Researcher: The target is a DinB superfamily protein from the Bacteroidota/Chlorobiota group, possibly a single domain of it: MTTDIILPIWKMGRTRLTNQLATITPESLSRRIHPDSNSIGWLLRHIAEVELLFAKNVFGRPLQVKLSTVGQGIKDLGHFTNLEELKGLLDESGRELEAAILDQEDGRWTTEITTREFGTITKAEALSRITTHTAWHAGQIAIIKKYDTAG

The starting minibinder is: REPFFTAEQLRINRPDAEELLPVARRLAAAARRGEPPDEEDLFEAASLLAVILLDYSDDDGSAGRLLREIYRAGPEAFEAFVAELEEELERSR

Modeller: All structures and binding effects here are computational predictions, with no experimental measurements behind them.

Researcher: In the binder's second helix, F43 rests against target Q72 and I74. What does F43->D do?

Modeller: It is predicted to improve binding, and this variant becomes the parent sequence. The aspartate only grazes target Q72, so the contacts don't explain the gain. Perhaps a small polar group suits this loop edge better than a bulky ring.

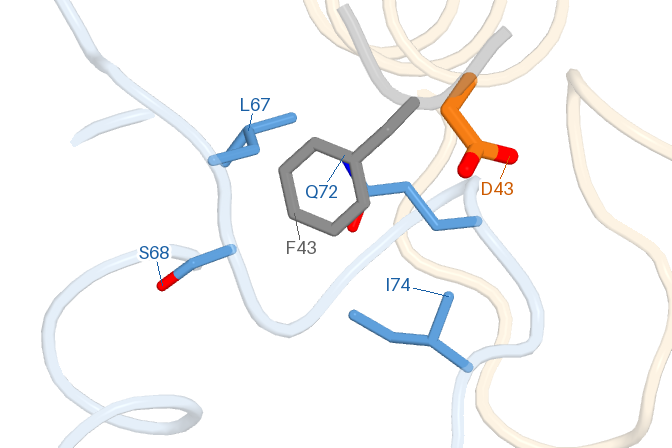
F43->D beside target Q72 and I74, with the old side chain gray, the new one orange and target residues blue. Dashes in these pictures mark polar contacts in a single prediction; only those that persist from model to model count as bonds in the text.

Researcher: In the same helix, A46 lightly touches target G71, and L53 brushes target T115. What about A46->V + L53->Y?

Modeller: Predicted binding is stronger, and both are kept. V46 sits against target G71, while Y53 lies along target R116 and hydrogen-bonds to it. Binder L54 also gains target F118, though binder D58 loses target H137. Tyrosine offers arginine both a flat ring and a polar tip, which may help, but the mutations aren't tested separately.

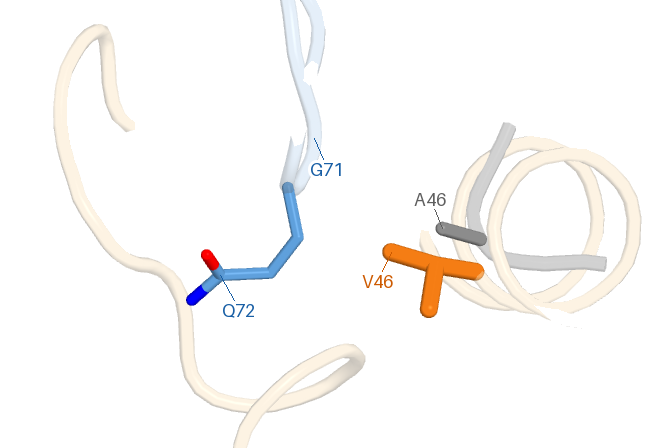
A46->V near target G71 and Q72.

Researcher: Next is S47->L + D60->L. Binder S47, in helix 2, just reaches target L67, and loop residue D60 has no lasting contact.

Modeller: The pair is predicted to improve binding and joins the parent sequence. L47 nestles against target L67, V70 and I74, while L60 skims target Q72. Binder S57 gains a backbone hydrogen bond with target G71. Covering that hydrophobic patch is a plausible benefit, though either leucine could contribute.

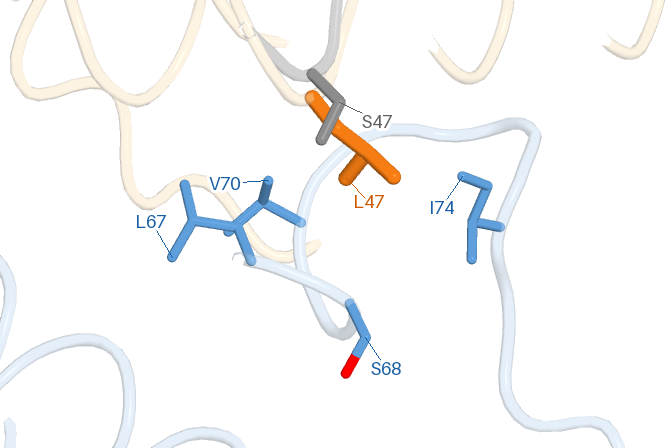
S47->L among target L67, S68, V70 and I74.

Researcher: D58, in the binder loop after helix 2, leans on target W42. How does D58->Y fare?

Modeller: Predicted binding is much weaker, so the aspartate stays. The variant has no reliable bound arrangement from which to read contacts. The ring may be too large for this spot, or the loop may need the carboxylate.

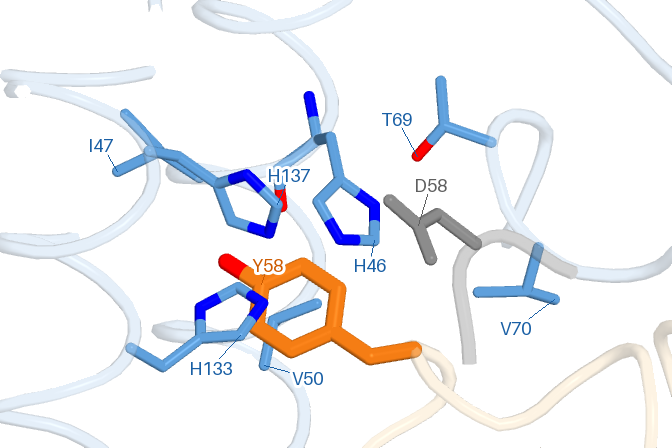
D58->Y laid onto the earlier design's pose, near target H46, V50, H133 and H137.

Researcher: Consider L47->N + L54->G + D55->F. L47 covers target L67, V70 and I74. In the binder loop, L54 contacts target L53 and F54, and D55 lies near the similarly charged target E117.

Modeller: Together they are predicted to impair binding severely and are dropped. No convincing complex emerges. Removing two hydrophobic side chains from the interface probably outweighs any relief of charge repulsion, although the phenylalanine could also do harm.

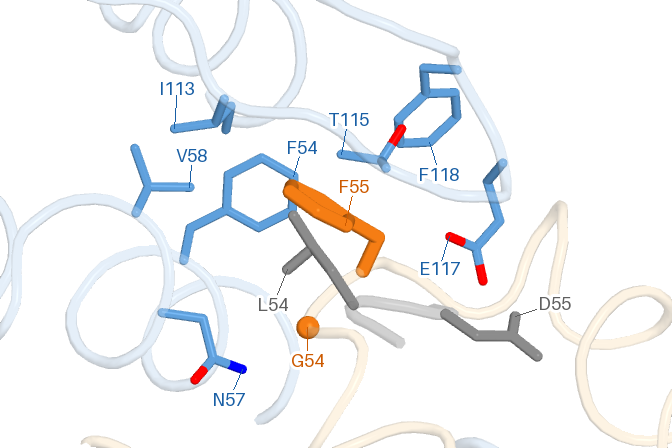
D55->F and L54->G near target F54, N57, T115, E117 and F118.

Researcher: What happens with V46->I + Y53->S? V46 now only grazes target G71, and Y53 stacks against and hydrogen-bonds to target R116.

Modeller: Predicted binding is weaker, and the parent sequence stands. I46 makes only glancing contact with target G71 and Q72, and S53 loses R116, merely brushing target T115. Small gains elsewhere, such as binder N13 bonding to target N57, don't make up the difference. Losing the tyrosine seems the likelier cause.

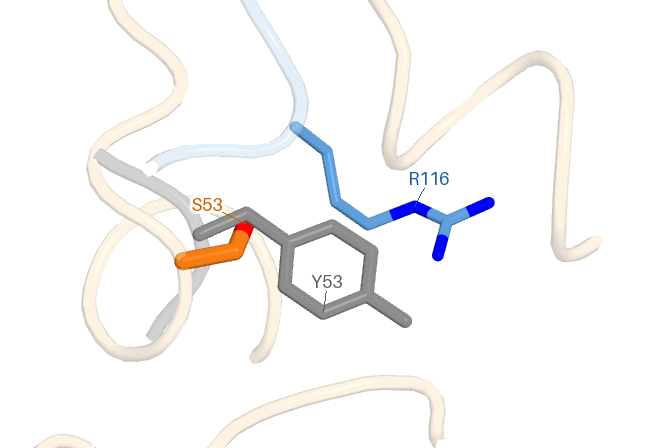
Y53->S beside target R116.

Researcher: In the binder's first helix, D16 forms a salt bridge with target K56. What about D16->W?

Modeller: This is predicted to impair binding sharply, so it isn't kept. The binder's placement becomes uncertain. Tryptophan cannot supply the charge pairing, and its bulk may crowd the target surface around the lysine.

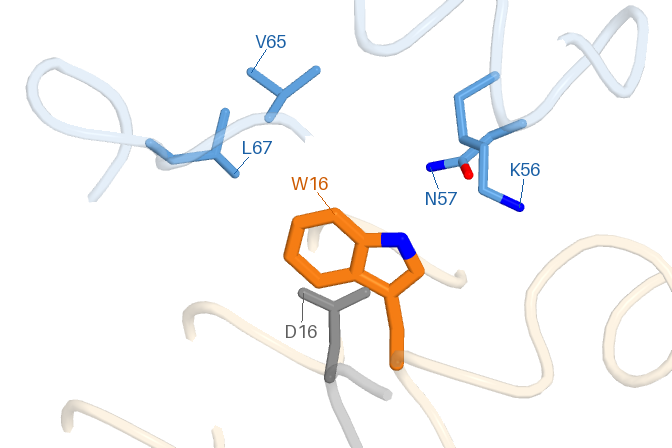
D16->W near target K56, N57, V65 and L67.

Researcher: Then take L47->Y + D55->H, replacing the leucine against target L67, V70 and I74 and the aspartate near target E117.

Modeller: Predicted binding is far weaker, and neither is retained. There is no trustworthy pose to inspect. Tyrosine may overfill the leucine's space. However, both variants that replace D55 also replace L47, so whether the aspartate matters remains open.

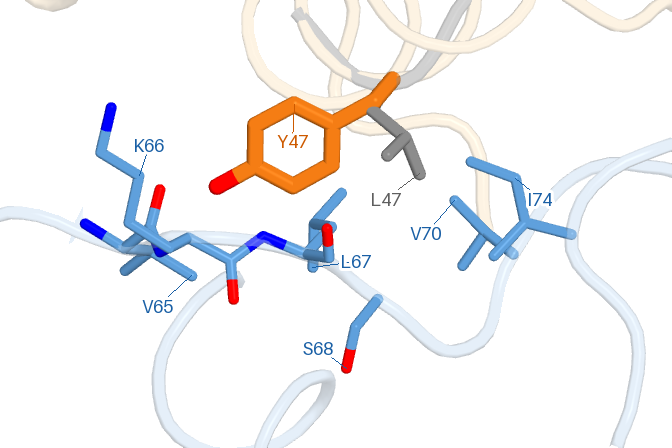
L47->Y laid onto the earlier design's pose, near target L67, V70 and I74.

Researcher: Binder A50, within helix 2, lightly touches target L53, L67 and V70, and L60 skims target Q72. How does A50->P + L60->F turn out?

Modeller: The combination is predicted to impair binding greatly and is set aside. The binder shifts on the target. P50 contacts target L67, while F60 settles against target E117 and F118, bonding to E117 through its backbone. Binder P3 loses target R116, and binder L54 loses target L53. Proline may distort the helix, or the ring may favor a poorer placement.

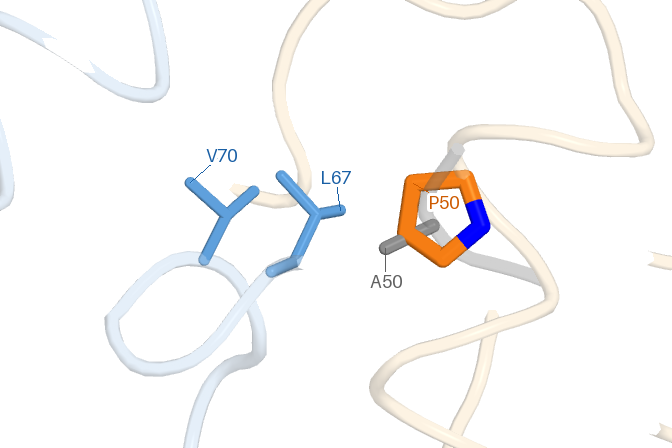
A50->P beside target L67 and V70.

Researcher: Now V51->S + Y56->D + D59->E. V51, in helix 2, touches target L53 and L67, and its backbone bonds to target N57. In the loop, Y56 sits among target V50, F54, F118 and H133, and D59 grazes target G71 and Q72.

Modeller: Here predicted binding is stronger, giving a new parent sequence. S51 keeps the L67 and N57 contacts and adds hydrogen bonding to target K56. D56 forms a salt bridge with target R129 and backbone bonds to target H46 and H133, while still touching V50 and F118. E59 pairs backbone to backbone with target Q72. Better polar matching probably repays the lost hydrophobic bulk, but no single mutation can take the credit.

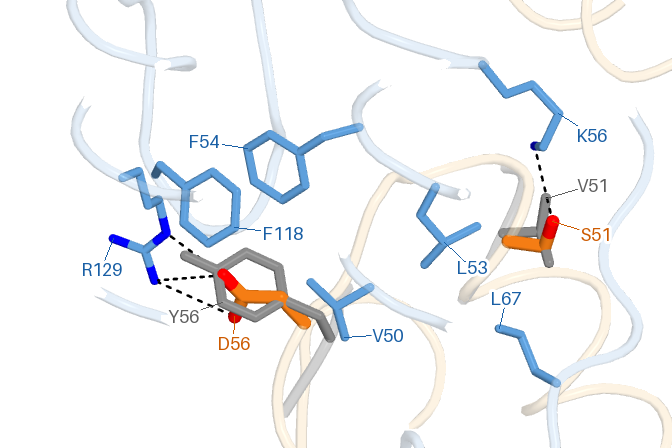
Y56->D and V51->S with target V50, K56, L67, F118 and R129.

Researcher: Near the binder's N-terminus, E2 just reaches target R116, and L10 in helix 1 makes no steady contact. What does E2->R + L10->M do?

Modeller: Predicted binding is essentially unchanged, so the parent sequence stays. R2 puts a positive charge near target R116, M10 remains out of contact, and binder E19 loses its salt bridge with target K66. Both mutated positions seem peripheral, and solvent may screen the repulsion.

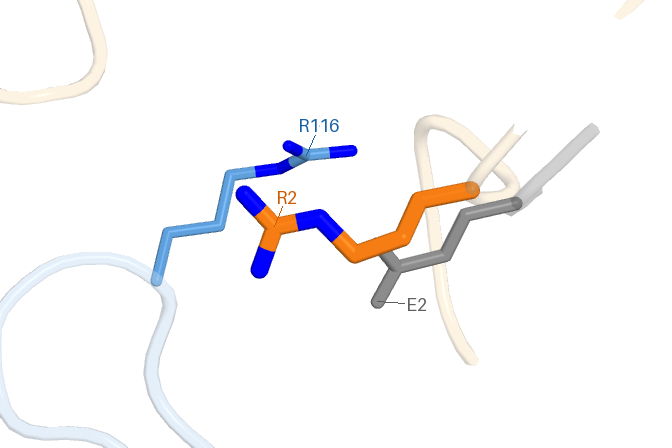
E2->R beside target R116.

Researcher: What about L47->S + Y53->G + L54->F? L47 currently contacts target L67 and I74, Y53 holds target R116, and L54 meets target L53, F54 and N57.

Modeller: Predicted binding is much weaker, and all three are discarded. The new phenylalanine extends to target V58, T115 and F118, but S47 hardly touches the target and G53 gives up R116. Binder D56 and E59 also lose backbone bonds to target H46 and Q72. Broader contact at one position apparently cannot offset these losses, and the ring itself might displace the loop.

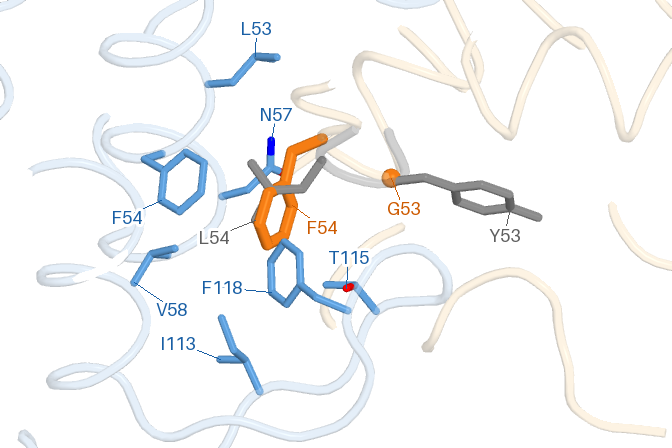
L54->F and Y53->G near target L53, F54, V58, T115 and F118.

Researcher: V46 has only its faint contact with target G71. How does V46->L do alone?

Modeller: It leaves predicted binding about the same, and valine stays. L46 rests on target G71 and I74, and binder S62 bonds to target E117, while the bridge from binder E19 to target K66 disappears. This position seems to tolerate extra bulk, which supports, without proving, that Y53->S drives the loss in the variant with I46.

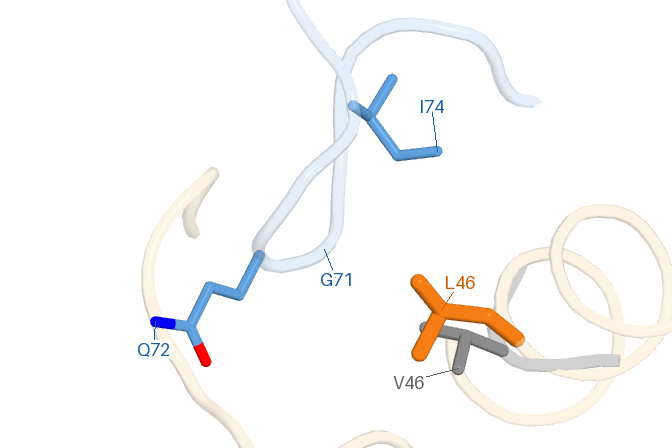
V46->L near target G71, Q72 and I74.

Researcher: Loop residue L60 now lies against target Q72. What is the effect of L60->P?

Modeller: It is predicted to impair binding, so leucine remains. P60 has no persistent target contact. Binder D56 also loses target V50 and its backbone bonds to target H46 and H133, although binder V46 and A50 gain some packing. Proline's restricted backbone probably reshapes the loop, with effects several residues away.

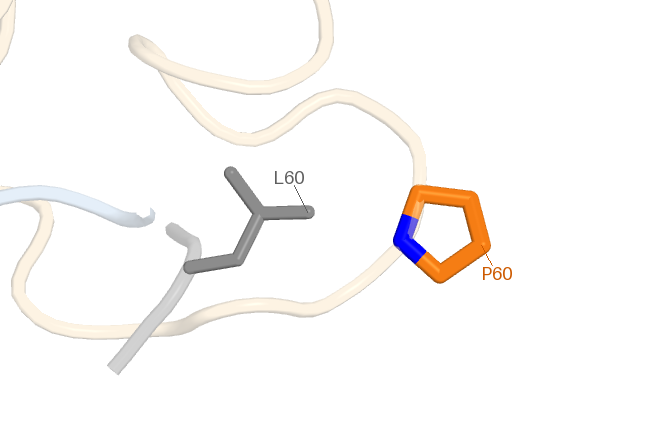
L60->P, with the old binder laid onto the new pose and no target residue close enough to draw.

Researcher: Next, L47->M + S51->D. L47 sits on target L67 and I74, while S51 bonds to target K56 and N57 and touches L67.

Modeller: Predicted binding is far weaker, and the pair is left behind. M47 keeps only target I74. D51 makes a salt bridge with target K56 and a hydrogen bond to N57, but also presses against target L53 and L67. Placing a charge against those leucines may be costly, given that neutral valine and serine both fit. The thinner packing at 47 could matter too.

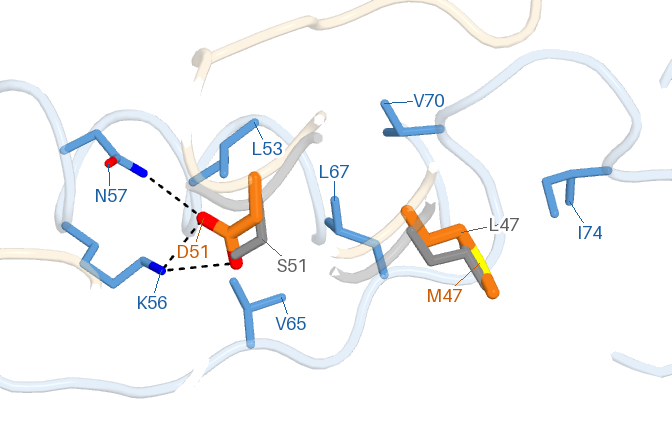
S51->D and L47->M near target L53, K56, N57, L67 and I74.

Researcher: The backbone of P3, near the binder's N-terminus, hydrogen-bonds to target R116, and D43 now touches target I74. What about P3->A + D43->F?

Modeller: These are predicted to impair binding heavily and aren't adopted. No dependable binding mode is found. Restoring F43 undoes an earlier gain, but the starting design accommodates that ring, so it may not be the whole cause. Alanine could also loosen the segment that meets R116.

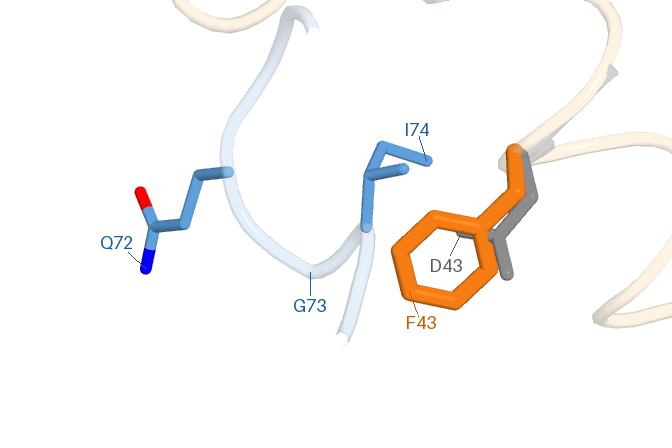
D43->F laid onto the earlier design's pose, beside target Q72, G73 and I74.

Researcher: Loop residue E59 has a backbone hydrogen bond with the backbone of target Q72. How does E59->P fare?

Modeller: Predicted binding is much weaker, so glutamate stays. The binder cannot be placed with confidence. Proline has no amide hydrogen to donate and limits backbone angles, either of which could disrupt this pairing.

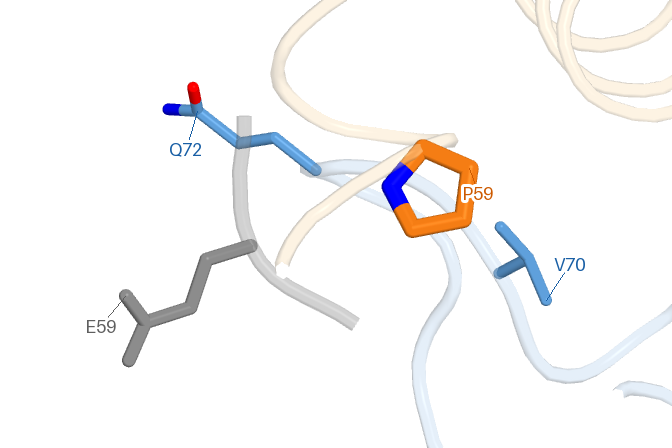
E59->P laid onto the earlier design's pose, near target V70 and Q72.

Researcher: Which design is best overall?

Modeller: The one carrying F43->D + A46->V + S47->L + V51->S + L53->Y + Y56->D + D59->E + D60->L. Its predicted binding is far stronger than the starting design's, and its interface is modelled confidently: REPFFTAEQLRINRPDAEELLPVARRLAAAARRGEPPDEEDLDEAVLLLASIYLDDSDELGSAGRLLREIYRAGPEAFEAFVAELEEELERSR

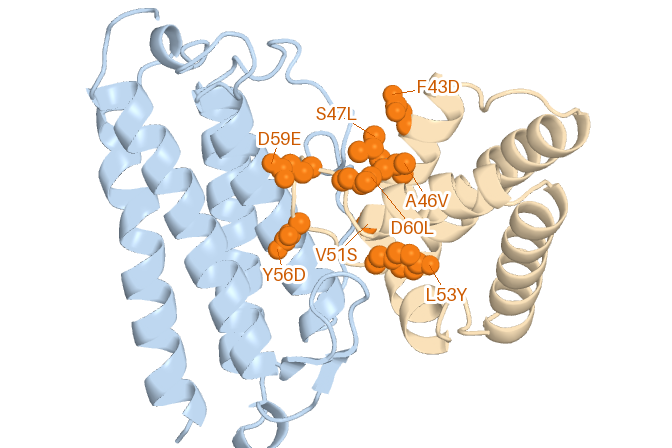
The final complex, target pale blue and binder pale orange, with side chains that differ from the start as orange spheres.

Researcher: What does this target want from a binder?

Modeller: The predictions favor an interface built on helix 2 and the following loop, though many preferences rest on combined mutations. They favor leucine at binder 47 against target L67 and I74, leucine at 54 against target L53 and F54, and tyrosine at 53 along target R116. Position 51 suits a small neutral residue that bonds to target K56, and 43 prefers aspartate to phenylalanine.

In the loop, they favor D56 facing target R129, D58 beside target W42, and a backbone at 57 and 59 free to pair with target G71 and Q72. Helix 1 adds polar support through N13 at target K56 and N57, while positions 2, 10 and 46 appear tolerant.

They argue against proline at 59 or 60 and large rings at 16 or 58. Less certainly, they disfavor proline at 50, a negative charge at 51, and shrinking 47, 53 or 54.